# Binding a halobacterial PRC-barrel protein

An isoleucine on a strand offers a hydrophobic spot in a site rich in aspartates. It belongs to the target, a PRC-barrel domain containing protein from Halobacteria. The binder is a helical miniprotein of 72 residues.

Target: MPELTEDDVANAVVDGEGNRIGIVADVEDGTAYVDPADDLAGPLKTKLDWGADTKDTYPLRNDAIADVTDDEVRLRDEYVGH

Starting binder: QRRRERRERQRRFLLRFLERFLREFAGEQSEQFRDVIRLFRRMVNEGGPYRRAVRFLRRYRRKLLRRRRRRQ

A model of the two together, with the target as the first chain:
Amino acid sequence: MPELTEDDVANAVVDGEGNRIGIVADVEDGTAYVDPADDLAGPLKTKLDWGADTKDTYPLRNDAIADVTDDEVRLRDEYVGH
Amino acid sequence: QRRRERRERQRRFLLRFLERFLREFAGEQSEQFRDVIRLFRRMVNEGGPYRRAVRFLRRYRRKLLRRRRRRQ
Repeated sequence: MPELTEDDVANAVVDGEGNRIGIVADVEDGTAYVDPADDLAGPLKTKLDWGADTKDTYPLRNDAIADVTDDEVRLRDEYVGH
Repeated sequence: QRRRERRERQRRFLLRFLERFLREFAGEQSEQFRDVIRLFRRMVNEGGPYRRAVRFLRRYRRKLLRRRRRRQ
């Protein structure tokens, strides 16, 4: 499984269809902590287990990630929502 | 009291740092750009580690400069 690094900080996180869903705010121990887009769809938040309203950022499970490029963290195809 | 003054100075520095960044990239219109700026402002307002906020924006600046070189 690919582990994220500090080089991925500030990269976009995109869903399985390529829609922007947030920004990598920090990486700790190979895990990205994502600041979600204000308009992120509720079904996708539920799939990612991002329902805790008291947090500013949410950990992104590595098993949700399909690909990591220089500019983006892309989620697997089943992570979609509108 | 002296801790409060230090935090105020750091806050002012971060806001000037952001102002310079916004001037450098005045034409940038991406959704990512807006999200990055919003997040940076939140970092400043919440009073988190000064070094983390500076590093975050510098890393994004480096990414933007790299993208400009590729488009040429």

All structures and binding outcomes here are computed predictions, not measurements. Each candidate mutates the parent sequence, the best binder so far, and is compared with it. Residues are the binder's unless labelled as the target's.

## Polar contacts of helices 2 and 3

K63 hydrogen-bonds to target N11 and the target D7 backbone, while R67 forms a salt bridge with target D71. Does K63A+R67E improve binding?

Prediction: No, binding is far worse, and no reliable complex emerges. Alanine cannot make those hydrogen bonds, and glutamate probably repels the aspartate.

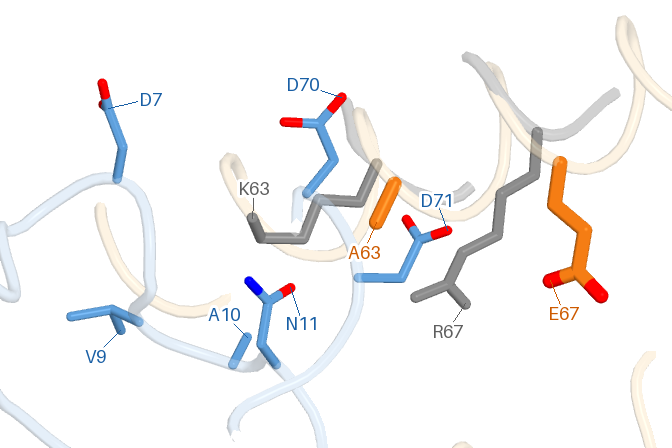
K63A+R67E near target D7, N11 and D71, with old side chains gray, new ones orange and target residues blue. Only one of the repeated predictions is pictured each time, with dashes for its possible hydrogen bonds; the text follows the consensus of the predictions, so the two can differ.

E46 lies near the similarly charged target D56, and R59 touches target E6, D7 and V9. Is E46Q+R59P an improvement or a regression?

Prediction: A large regression. The binder's placement becomes uncertain, plausibly because proline disrupts helix 3.

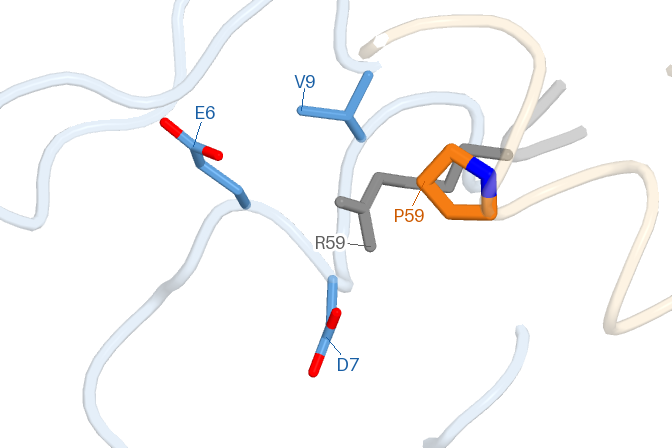
R59P near target E6, D7 and V9.

R59 and R67 form salt bridges with target D7 and D71, respectively. Does R59K+R67A reduce affinity?

Prediction: Yes, affinity seems to decrease. K59 keeps the arginine's contacts while A67 makes no lasting ones, which points to the lost salt bridge.

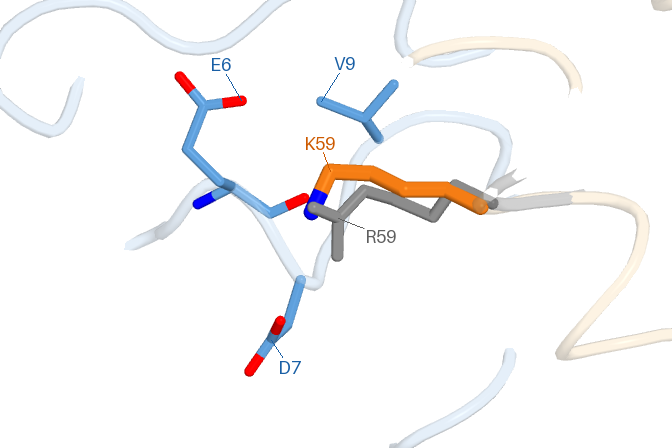
R59K near target E6, D7 and V9.

Binder D35 pairs with target R20 and rests on target I23, while R67 pairs with target D71. Does D35T+R67G strengthen binding?

Prediction: No, it binds far worse, with no clear docking. Both charges are removed, and both replacements may weaken their helices.

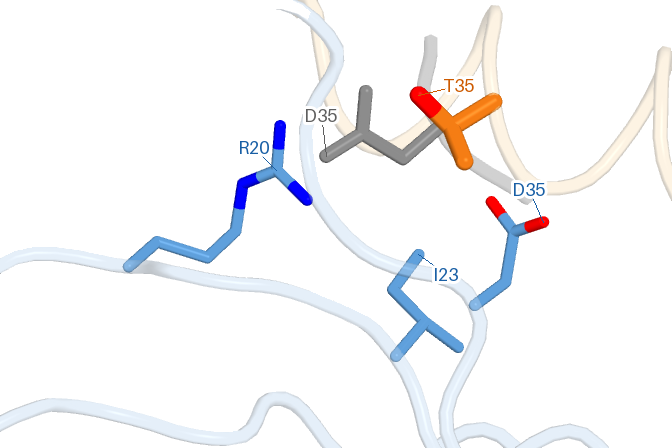
D35T near target R20, I23 and D35.

V36 sits against target I23, and R59 reaches target E6, D7 and V9. Is V36A+R59K a gain or a loss?

Prediction: A gain, and this becomes the parent sequence. A36 only grazes target I23, K59 lies against target E6 and V9 without polar bonds, and binder D35 now packs against target R20. The helices may settle better, though the contacts give no clear explanation.

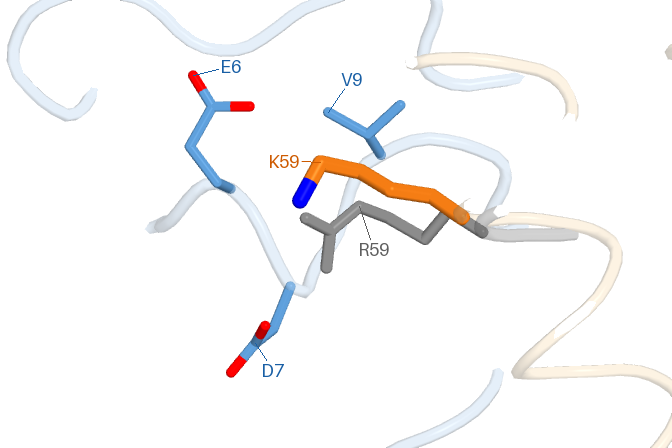
R59K beside target E6, D7 and V9.

## Around target A25 and D35

L39 lies against target A25 and D35, with E46 near target D56. Does L39P+E46M lower affinity?

Prediction: Yes, affinity seems to fall sharply. No dependable fit appears, probably because proline distorts helix 2 and removes leucine's packing.

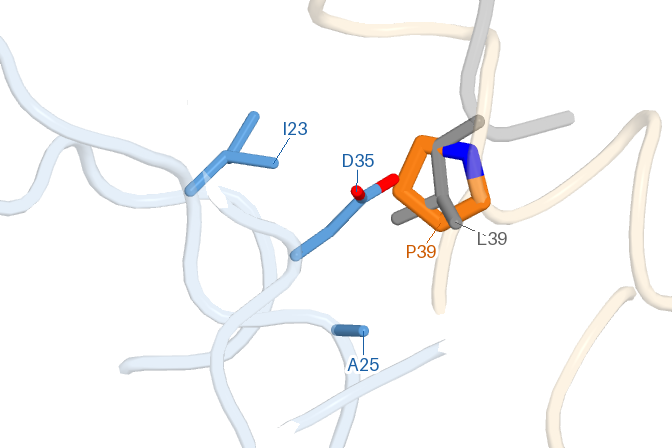
L39P near target I23, A25 and D35.

R42 and R52 form salt bridges with target D35 and D26, respectively. Does R42H+R52H bind better?

Prediction: No, far worse, and its position is unresolved. Histidine is shorter and mostly neutral, so it likely sustains neither bridge.

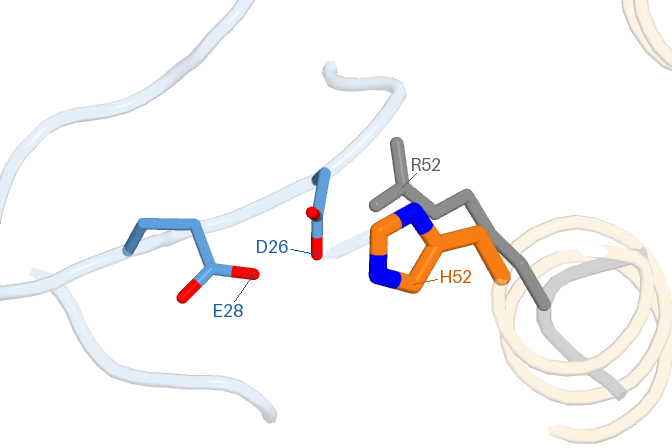
R52H near target D26 and E28.

L39 and R42 both meet target D35, and L39 also covers target A25. Is L39M+R42K an improvement or a regression?

Prediction: A regression. These contacts survive and M39 reaches target T57, but Q32 loses its hydrogen bond to the target A10 backbone. Even conservative mutations may shift helix 2.

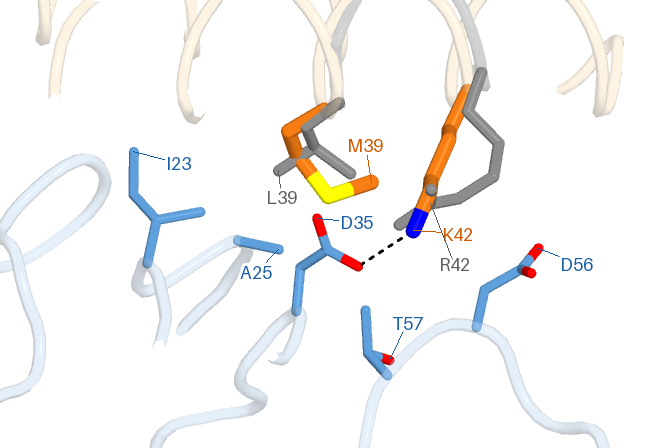
L39M+R42K near target A25, D35 and T57.

## Along target V9 to N11

M43 brushes target A25, while K63 engages target D7, A10 and N11. Does M43L+K63R reduce affinity?

Prediction: Yes, affinity seems much lower, with no trustworthy bound structure. Arginine's broad tip may not fit where lysine does, although M43L could contribute.

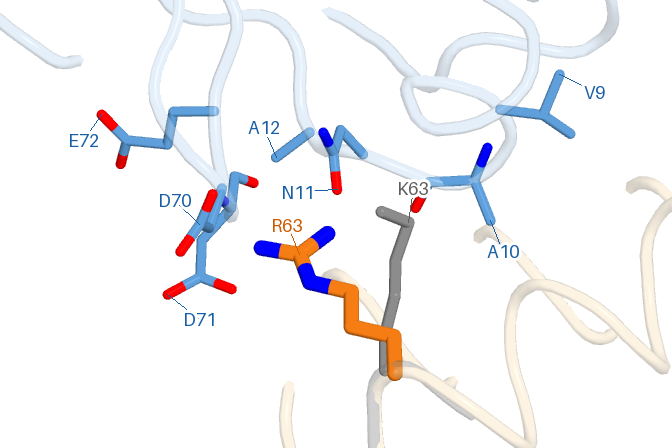
K63R, overlaid on the parent sequence's pose, near target A10, N11 and D70.

E46 faces target D56, and K63 hydrogen-bonds to target D7 and N11. Does E46K+K63H improve binding?

Prediction: No, binding is far worse. K46 gains a salt bridge to target D56 and R66 bonds to the target D70 backbone, but H63 touches only target D71. Binder E31 and D35 also lose packing. The gains apparently cannot replace the K63 network.

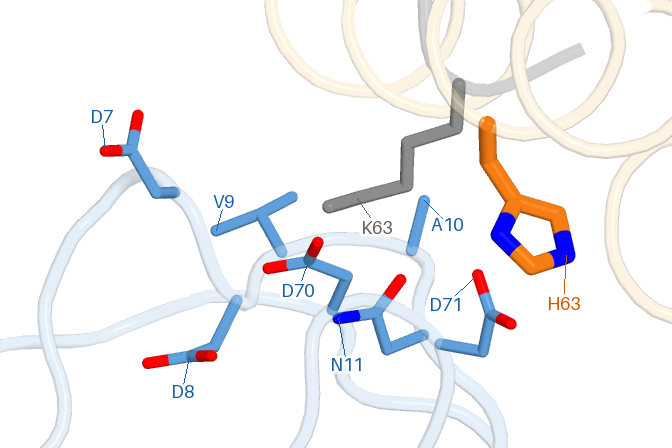
K63H near target D7, N11 and D71.

E31 pairs with target R20, and F56 covers target V9, A10, I23 and A25. Is E31L+F56Y a step forward or back?

Prediction: A large step back, leaving the docking uncertain. Leucine cannot form the salt bridge, and tyrosine may bury a hydroxyl in a nonpolar patch.

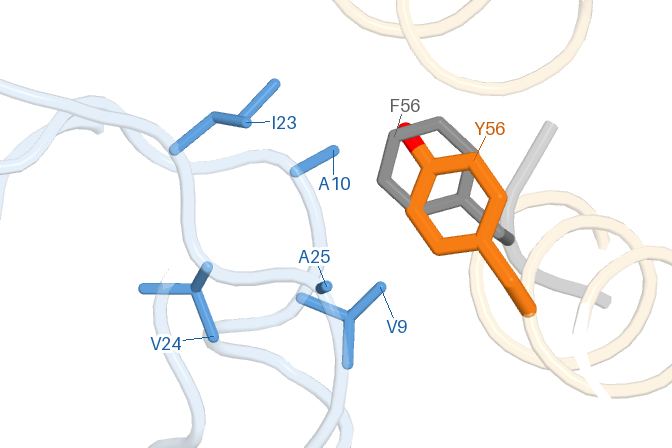
F56Y near target V9, A10, I23 and A25.

M43 skims target A25, and K59 rests on target E6 and V9. Does M43A+K59R weaken binding?

Prediction: Yes, binding seems much weaker, with no well-defined complex. Arginine was accommodated here in the starting binder, so suspicion falls on losing M43, which may support the fold.

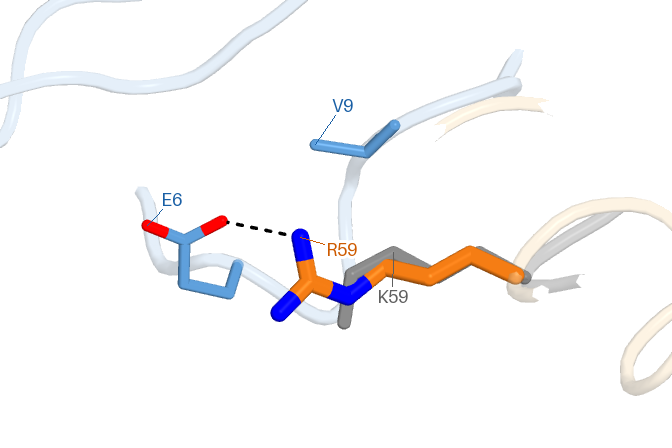
K59R near target E6 and V9.

## Target I23 and its surroundings

L14, in helix 1, has no stable target contact, while binder D35 touches target I23 and pairs with target R20. Does L14E+D35A bind better?

Prediction: Yes, binding goes up, and both mutations enter the parent sequence. E14 stays off the interface, and A35 only brushes target R20 and I23. K59 trades packing for a salt bridge with target E6, R52 loses its bridge to target D26, and R38 loses packing against target D38. These contacts do not explain the gain, though alanine may steady helix 2.

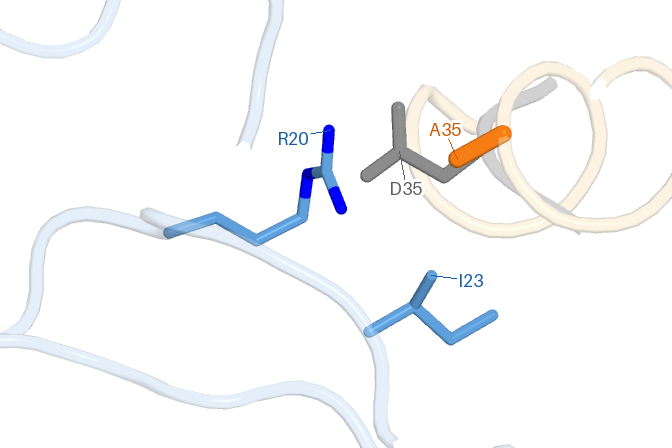
D35A near target R20 and I23.

F25, in helix 1, makes no lasting target contact. Q32 hydrogen-bonds to the target A10 backbone and touches target A12. Is F25L+Q32T an improvement or a regression?

Prediction: A large regression, without a reliable placement. Threonine is probably too short for that bond, and F25L may disturb the fold.

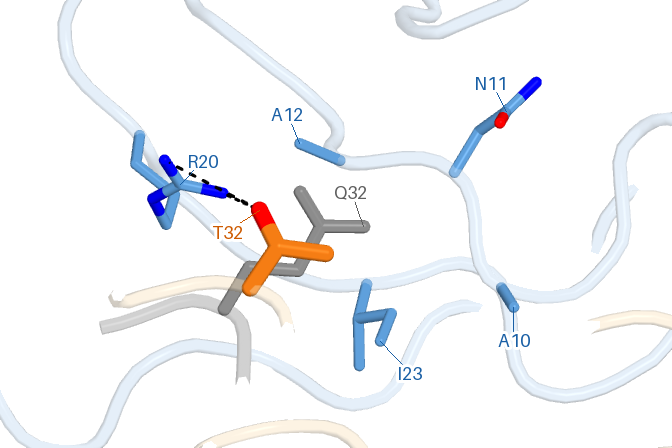
Q32T near target A10, A12 and I23.

F13 has no stable target contact, while K59 pairs with target E6 and touches target V9. Does F13E+K59A reduce affinity?

Prediction: No, affinity seems to increase, making this the parent sequence. E13 stays off the interface, A59 still touches target V9, and R70 gains a salt bridge to target D70. That bridge or less crowding of positive charge within the binder may help, but neither mutation is tested alone.

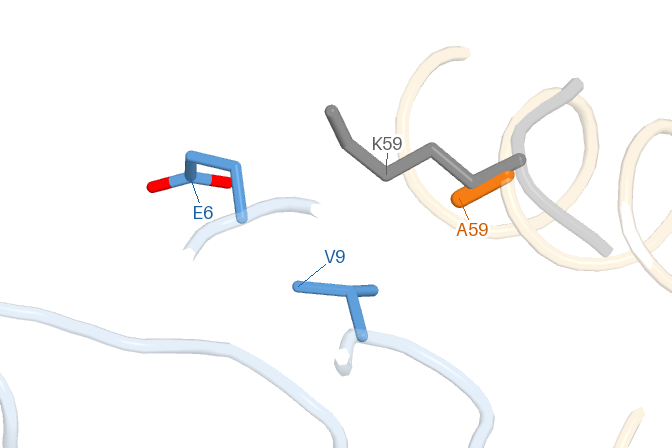
K59A near target E6 and V9.

L39 meets target A25 and D35, and F56 spans target V9, A10, I23 and A25. Does L39F+F56R strengthen binding?

Prediction: No, it binds far worse and finds no convincing fit. Arginine likely puts charge on the hydrophobic patch, while F39 may crowd it.

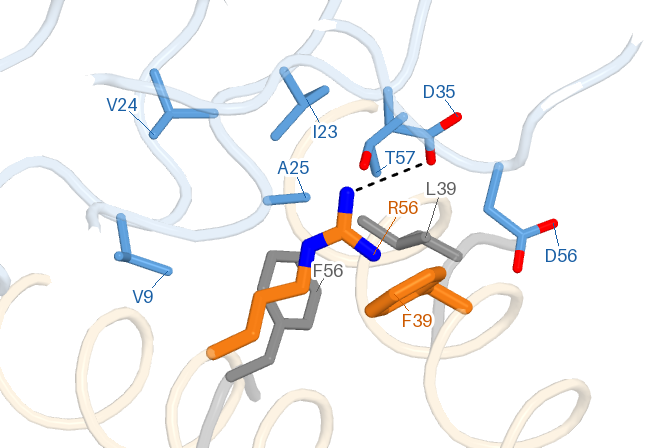
L39F+F56R near target V9, I23, A25 and D35.

Q32 bonds to the target A10 backbone and lies against target A12 and I23, while A59 touches target V9. Is Q32T+A59K a gain or a loss?

Prediction: A large loss. K59 regains its salt bridge to target E6, but T32 makes only glancing contacts and F56 leaves target I23. The missing backbone hydrogen bond is a likely contributor.

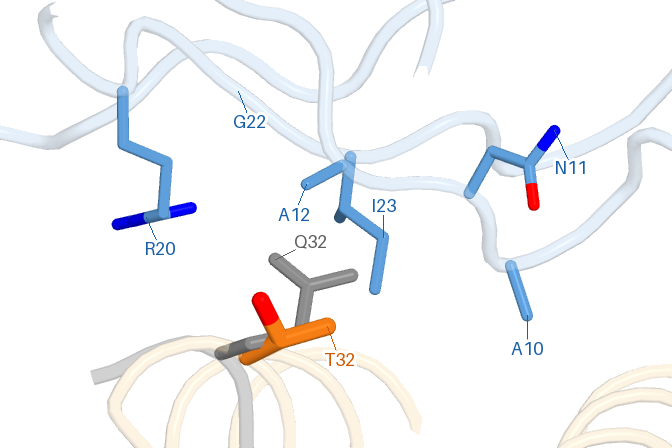
Q32T near target A10, A12, R20 and I23.

## What this target wants

The best design carries F13E+L14E+D35A+V36A+R59A relative to the starting binder and is predicted to bind far better.

Best design: QRRRERRERQRREELRFLERFLREFAGEQSEQFRAAIRLFRRMVNEGGPYRRAVRFLRAYRRKLLRRRRRRQ

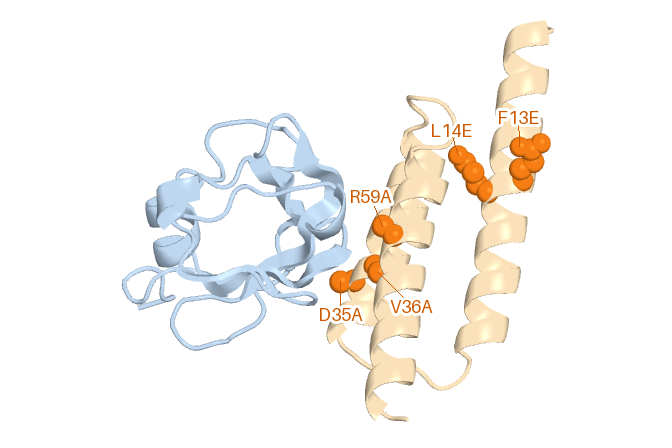
The final complex, with the target pale blue, the binder pale orange and mutated side chains as orange spheres.

The predictions favor a nonpolar center, with phenylalanine at 56 over target V9, A10, I23 and A25, and leucine at 39 against target A25. Beside it they favor long hydrogen-bonding side chains: glutamine at 32 for the target A10 backbone, and lysine at 63 for target N11 and the backbones of target D7 and D70. Arginines at 38, 42, 67 and 70 meet the surrounding target aspartates.

Alanine suits 35, 36 and 59, and glutamate suits 13 and 14, although each arrives with another mutation. Methionine at 43 appears worth keeping despite its slight contact.

With the same caution about paired mutations, the predictions argue against proline or glycine in the interface helices, polar groups at 56, a shorter residue at 32, and replacing L39, K63 or R67. An added salt bridge does not appear to compensate for losing the hydrogen bonds of Q32 or K63.